A nanobody against 5-carboxymethyl-2-hydroxymuconate isomerase

The surface in question lay mostly on the β-strands of 5-carboxymethyl-2-hydroxymuconate isomerase from Nitrospirota, with a few loop residues around them. It mixed hydrophobic side chains with polar and charged ones. The binder was a nanobody of 126 residues, with three binding loops, CDR1 to CDR3.

The target sequence was: MPHVVIESTGELQAVYQAFAPMLQRTEGEIVKVQECYLAKSGREALLDAVVIEQGTARSFFIQLKRHETTITVRLLPATDPEKTPAVKKAMALVAGLIRKVYPASRYGKTNLQEYLESPVSM

The starting nanobody was: QVQLVESGGGLVQAGDSLRLSCAASGRTFSILLMAWFRQAPGKEREFVAAIGWDGDSTYYADSVRGRFTISKDNAKNTVNLRMNSLKSEDTAIYYCAALGFRSTGPITNPGIYTYWGQGTQVTVSS

All structures and binding effects here were computed rather than measured, and may be mistaken. Numbering runs sequentially along each chain, without an antibody scheme. Every substitution was made in the nanobody, and each trial was compared with the baseline, the best design up to that point.

Trial 1 changed phenylalanine 101 to leucine and glycine 105 to leucine, both in CDR3. The starting design had no reliable placement on the target, so neither residue had known contacts. Predicted binding was weaker. The variant could not be placed reliably either, leaving no contacts to explain the drop.

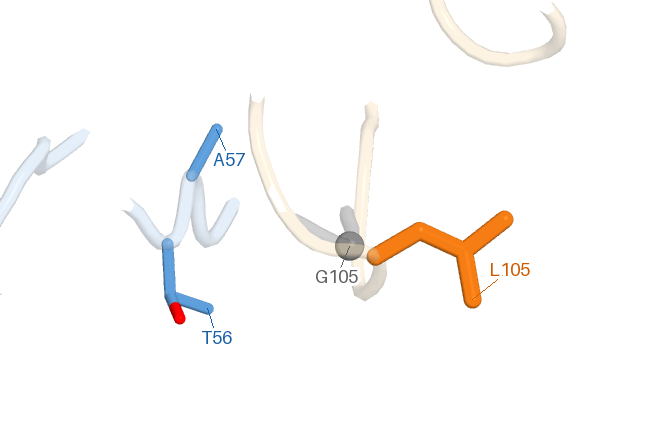
Glycine 105 to leucine is shown near target Thr56 and Ala57, with the old side chain gray, the new one orange and the target's residues blue. The close-ups each come from a single predicted structure, whose polar contacts are dashed; the discussion ignores those that don't recur across predictions.

Trial 2 took aspartate 54 to glutamate in CDR2 and phenylalanine 101 to proline, again with no established contacts to lose. Predicted affinity was essentially unchanged. The nanobody's position remained uncertain, and the starting design stayed as the baseline.

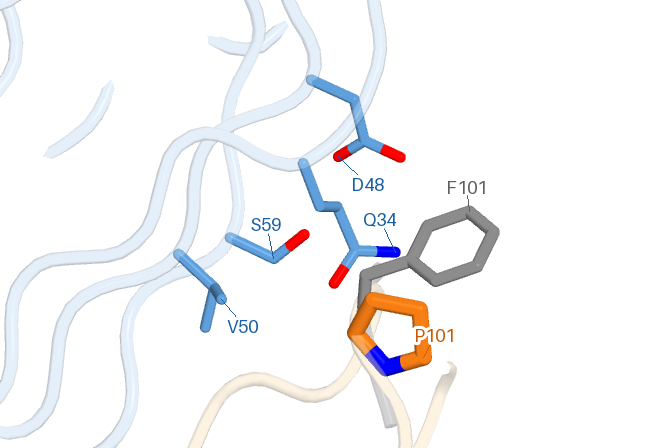
Phenylalanine 101 to proline is shown with target Gln34, Asp48, Val50 and Ser59.

Trial 3 turned to CDR1, with phenylalanine 29 to tyrosine and leucine 32 to proline. Neither original residue had a known partner. The pair outperformed the start in silico and became the baseline. The nanobody now had a defined position: its Tyr29 lay against target Pro21 and made a backbone hydrogen bond to target Lys32, while its Pro32 rested on target Val50. Proline restricts the backbone and may have steadied the loop, though the two substitutions were not separated.

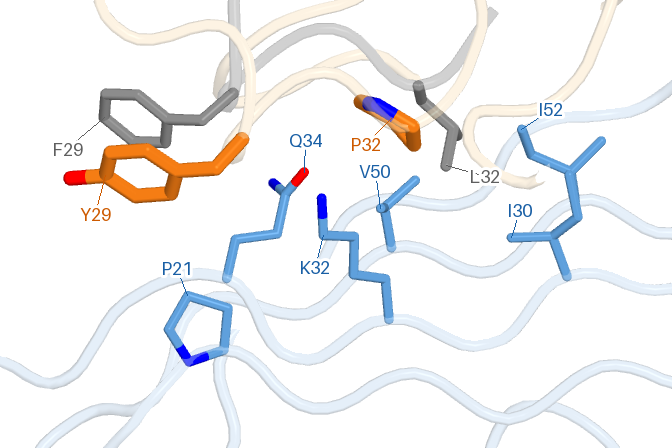
Leucine 32 to proline and phenylalanine 29 to tyrosine are shown with target Pro21, Lys32, Gln34 and Val50.

Trial 4 combined phenylalanine 101 to arginine, threonine 104 to valine and glycine 105 to threonine. The phenylalanine had packed against target Tyr37, Asp48 and Phe61. The threonine had touched target Arg58 and hydrogen-bonded to the backbone of target Ser59, and the glycine had paired backbone to backbone with target Ala57. Predicted affinity decreased sharply, and no dependable binding position remained. Valine resembles threonine but lacks the hydroxyl, so a lost hydrogen bond was one plausible cause among several.

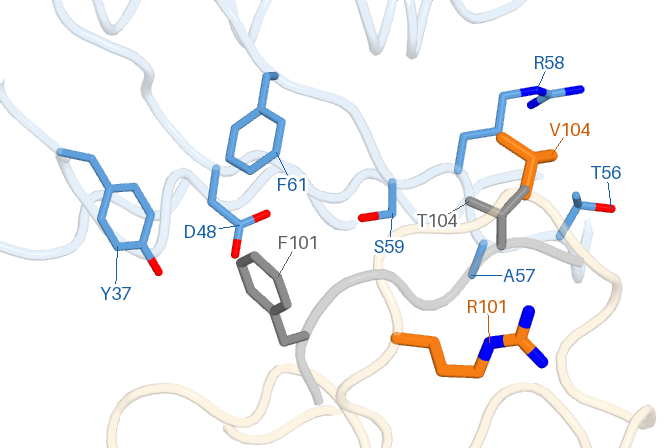
Phenylalanine 101 to arginine and threonine 104 to valine, laid onto the baseline's pose, are shown with target Tyr37, Asp48, Arg58, Ser59 and Phe61.

In trial 5 the substitutions were serine 103 to isoleucine and threonine 104 to tyrosine. The serine had only grazed target Val50, Ala57, Arg58 and Ser59, beside the threonine's bond to the target backbone. This was computed to be unfavorable. The complex was no longer well defined, perhaps because larger side chains held CDR3 away from the strand.

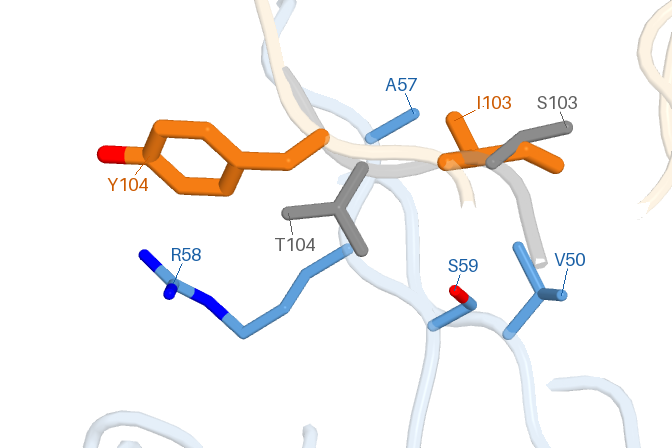
Serine 103 to isoleucine and threonine 104 to tyrosine are shown with target Val50, Ala57, Arg58 and Ser59.

Trial 6 made isoleucine 31 to leucine, glycine 52 to phenylalanine and aspartate 54 to glycine. The first two residues had brushed target Lys32 and Ile30 respectively, and the aspartate had formed a salt bridge with target Arg25. The variant underperformed badly in silico and could not be positioned with confidence. Removing the charge pair, or adding a ring where there had been no side chain, could have been responsible.

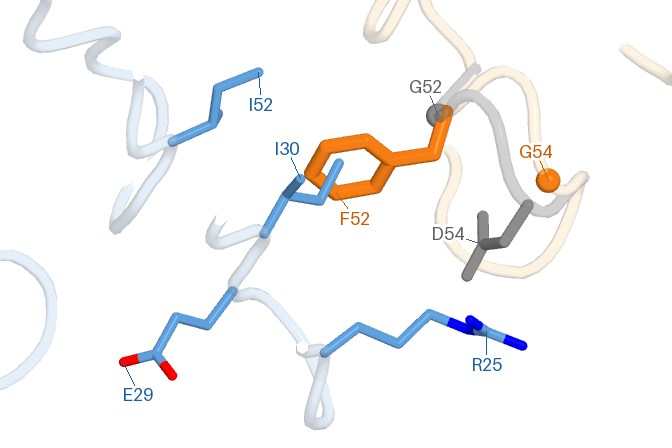
Glycine 52 to phenylalanine and aspartate 54 to glycine, laid onto the baseline's pose, are shown with target Arg25, Glu29, Ile30 and Ile52.

Trial 7 paired tyrosine 29 to glutamate with threonine 104 to tyrosine, replacing the residues that met target Pro21 and the target's Arg58–Ser59 stretch. Predicted binding was weaker, with no trustworthy placement. Aromatic rings stack well on proline, and a charged glutamate was probably a poor stand-in, although the bulk at binder position 104 could also have been to blame.

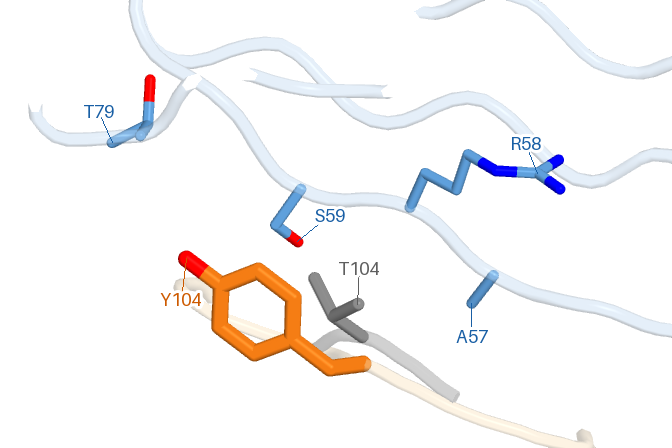
Threonine 104 to tyrosine is shown with target Ala57, Arg58, Ser59 and Thr79.

Trial 8 brought proline 32 to arginine together with threonine 104 to valine. The proline had sat on target Val50, and the threonine had bonded to the backbone of target Ser59. The combination was predicted to be severely damaging, and the interface became uncertain. It put a charge at a hydrophobic contact and removed a hydrogen-bonding group, and either might have sufficed.

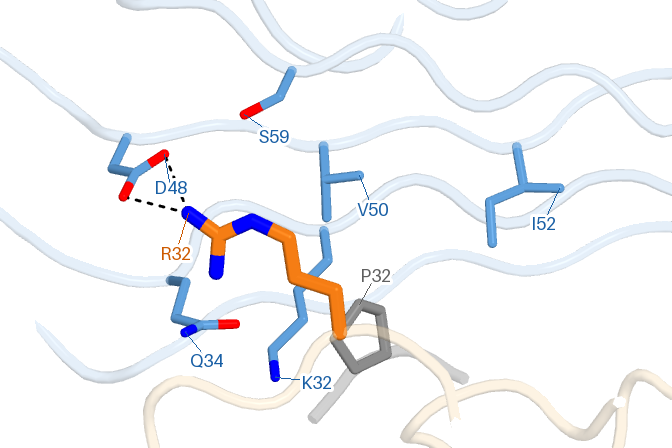
Proline 32 to arginine is shown with target Lys32, Gln34, Asp48 and Val50.

Trial 9 changed proline 32 to aspartate and leucine 33 to arginine, where the old residues had covered target Val50 and Ile52. Predicted affinity fell steeply. No firm placement emerged. Burying charged groups against nonpolar ones costs them their surrounding water, which likely explained why this patch suited the originals better.

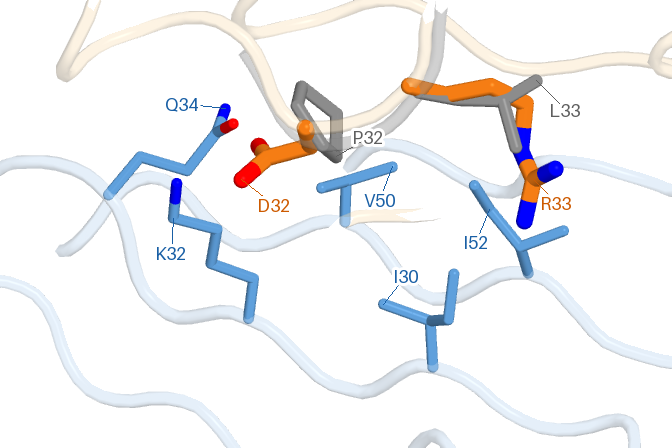
Proline 32 to aspartate and leucine 33 to arginine, laid onto the baseline's pose, are shown with target Ile30, Lys32, Val50 and Ile52.

Trial 10 involved isoleucine 31 to glutamate, glycine 52 to phenylalanine and serine 103 to threonine. All three had made only light contact, near target Lys32, Ile30 and Ser59 respectively. The variant underperformed in silico, and its binding position was unresolved. Light contact need not mean spare room, and the phenylalanine may again have been too large.

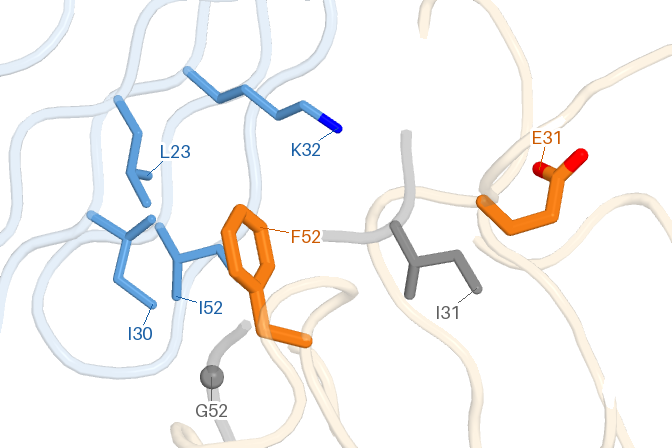
Glycine 52 to phenylalanine and isoleucine 31 to glutamate are shown with target Leu23, Ile30, Lys32 and Ile52.

Trial 11 tested serine 103 to alanine and threonine 104 to asparagine, at the loosely touching serine and the threonine bonded to target Ser59. Predicted affinity increased, and both were carried forward. Binder Ala103 made two hydrogen bonds to target Ser59 through its backbone, one of them backbone to backbone. Binder Asn104 kept the bond to that residue's backbone, while binder Arg102 lost its own bond to Ser59. A small residue beside a compact polar one probably let CDR3 lie closer to the strand.

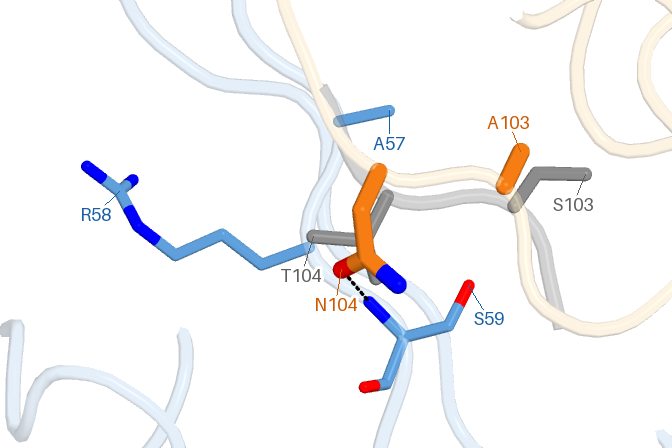
Serine 103 to alanine and threonine 104 to asparagine are shown with target Ala57, Arg58 and Ser59.

Trial 12 made aspartate 54 to glutamate and glycine 55 to threonine. In this baseline the aspartate lay against target Leu23 and Arg25 and formed a salt bridge with the latter, while the glycine had no steady partner. The pair was predicted to be tolerated, without gain, and was not kept. Binder Glu54 bridged to target Lys32 and made a backbone hydrogen bond to Arg25, and binder Thr55 touched target Leu23. Binder Asp56 lost its salt bridge with target Arg25, so gains and losses seemed to cancel.

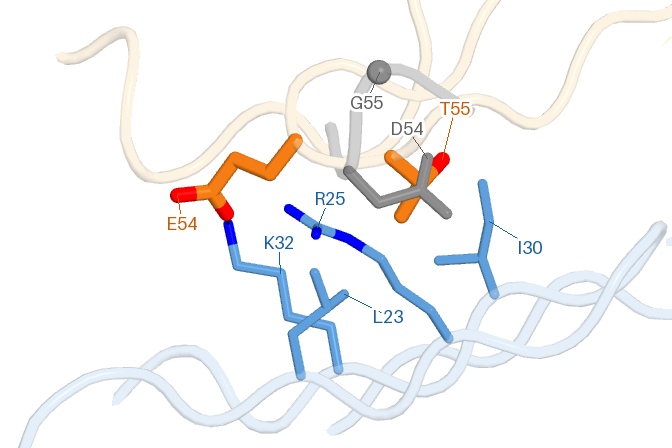
Aspartate 54 to glutamate and glycine 55 to threonine are shown with target Leu23, Arg25, Ile30 and Lys32.

Trial 13 joined glycine 52 to leucine with aspartate 54 to glutamate, at the positions next to target Ile30 and Arg25. The result was computed to be unfavorable. Binder Leu52 did pack against target Ile30 and Ile52, and the glutamate paired with target Lys32. But binder Tyr29 left target Pro21, and binder Ser57 left target Ile30. The added bulk may have shifted the nanobody, buying local contact at its neighbours' expense.

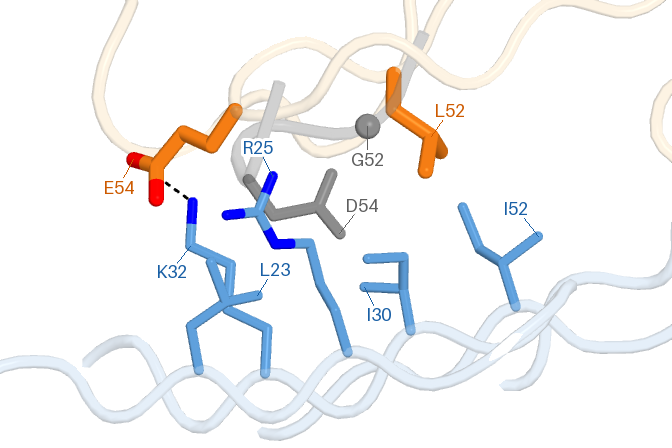
Aspartate 54 to glutamate and glycine 52 to leucine are shown with target Leu23, Arg25, Ile30, Lys32 and Ile52.

Trial 14 repeated aspartate 54 to glutamate and phenylalanine 101 to proline on the newer baseline, where the aspartate bridged to target Arg25 and the phenylalanine rested on target Asp48. Predicted binding stayed about level, and the baseline stood. The glutamate preserved the aspartate's contacts, while the proline only skimmed target Gln34 and Asp48. The aromatic ring at binder position 101 therefore appeared dispensable in this setting.

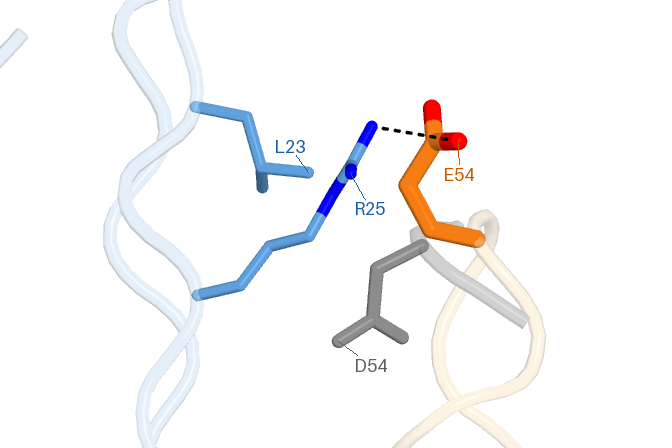
Aspartate 54 to glutamate is shown with target Leu23 and Arg25.

Trial 15 introduced aspartate 54 to leucine and glycine 105 to serine, replacing the partners of target Arg25 and of the target's Ala57 backbone. Predicted binding was much weaker, and the nanobody had no settled position. Leucine cannot form a salt bridge, and even serine may hinder a backbone shape that glycine adopts easily. The two effects could not be told apart.

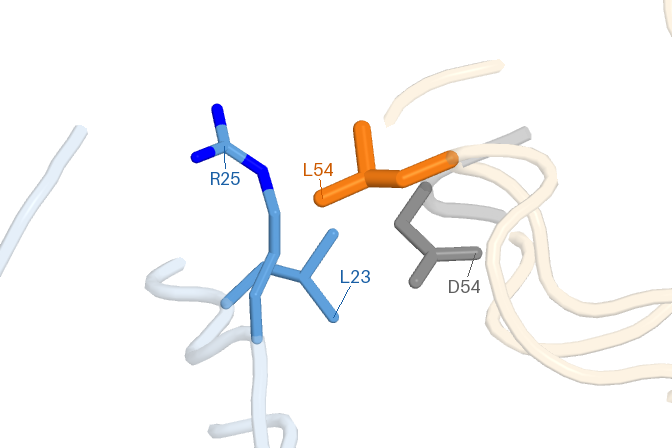
Aspartate 54 to leucine is shown with target Leu23 and Arg25.

Trial 16 comprised aspartate 54 to glutamate, serine 57 to lysine and isoleucine 107 to valine. The aspartate had met target Leu23 and Arg25, the serine had touched target Ile30, and the isoleucine had packed on target Gly55 and paired with its backbone. The set was predicted to be highly advantageous and became the baseline. Binder Lys57 and Val107 kept their predecessors' contacts, while Glu54 retained only target Leu23. Both binder positions 54 and 56 lost their salt bridges to target Arg25. In exchange, the backbones of binder Ser30 and Gly100 bonded to target Gln34, and binder Tyr59 reached target Gly55. The nanobody seemed to have settled into a better overall fit, for which no single substitution could be credited.

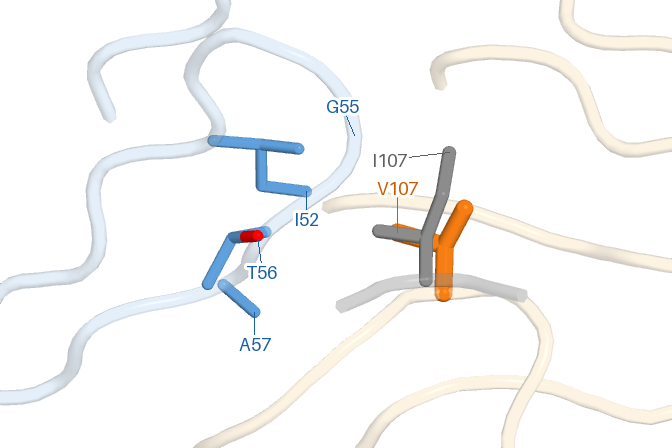
Isoleucine 107 to valine is shown with target Ile52, Gly55, Thr56 and Ala57.

Trial 17 made alanine 103 to serine, valine 107 to isoleucine and threonine 114 to serine. The alanine and valine had been bonded to target Ser59 and Gly55, and the threonine had no lasting contact. Predicted affinity decreased greatly. Binder Ser103 lost the hydrogen bonds, although Ile107 still held target Gly55. The three contacts gained in trial 16 vanished, and binder Asp56 returned to target Arg25. This suggested that the closer fit depended on the smaller residue at 103, at 107, or at both.

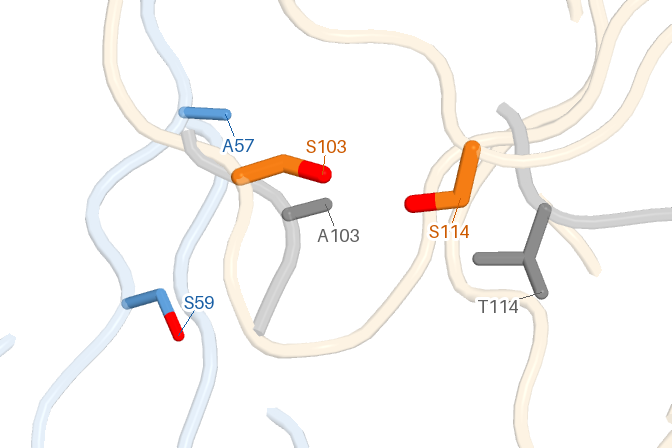
Alanine 103 to serine and threonine 114 to serine are shown with target Ala57 and Ser59.

Trial 18 changed tyrosine 29 to phenylalanine and tyrosine 59 to histidine, whose rings had lain on target Pro21 and Gly55. The variant underperformed the baseline in silico by a wide margin. Binder Phe29 kept the tyrosine's contacts, but His59 hardly reached target Gly55. Binder Gly100 also lost its bond to target Gln34, and binder Arg102 came away from target Phe61. The smaller ring at 59 was the likelier cause, though a role for the hydroxyl at 29 was not excluded.

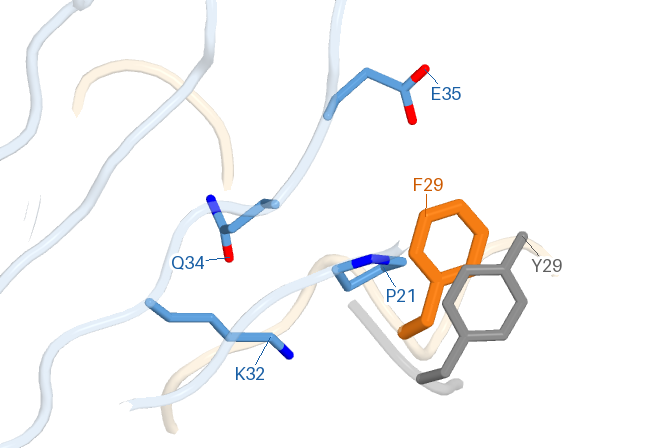
Tyrosine 29 to phenylalanine is shown with target Pro21, Lys32, Gln34 and Glu35.

The best design overall was that of trial 16, with a confidently modelled interface and far stronger predicted binding than the start. Its sequence was: QVQLVESGGGLVQAGDSLRLSCAASGRTYSIPLMAWFRQAPGKEREFVAAIGWEGDKTYYADSVRGRFTISKDNAKNTVNLRMNSLKSEDTAIYYCAALGFRANGPVTNPGIYTYWGQGTQVTVSS

It carried Tyr29 and Pro32 from trial 3, Ala103 and Asn104 from trial 11, and Glu54, Lys57 and Val107 from trial 16.

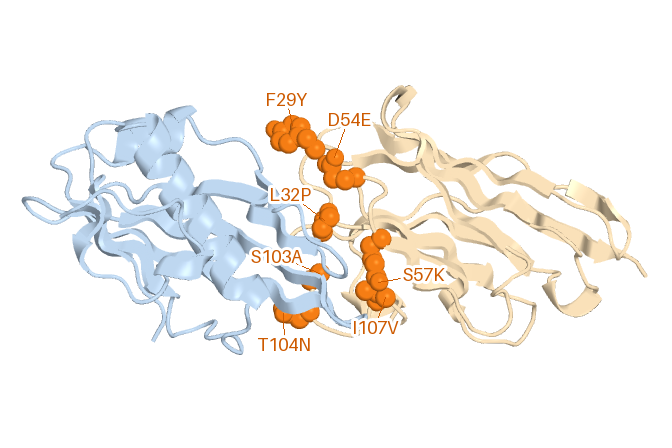
The whole final complex is shown with the target pale blue, the binder pale orange and the side chains that differ from the start as orange spheres.

On this target, the predictions favored a CDR3 lying close along the strand, with binder Ala103, Gly105 and Val107 pairing backbone to backbone with target Ser59, Ala57 and Gly55. That called for small side chains, plus a compact hydrogen-bond donor such as asparagine at 104. Binder Arg102 and Arg27 supplied salt bridges to target Asp48 and Glu35, and the backbones of binder Ser30 and Gly100 held target Gln34.

They also favored nonpolar Pro32 and Leu33 over target Val50 and Ile52, and tyrosines at binder positions 29 and 59 against target Pro21 and Gly55. Binder position 52 did best as glycine and position 54 with an acidic residue, though the salt bridge to target Arg25 was not required; Lys57 lay on target Ile30. With the caution that substitutions always came in groups, the predictions argued against charges at binder positions 32 and 33, bulk at 52, 103 or 104, loss of the polar group at 104, and any of the side chains tried at 105.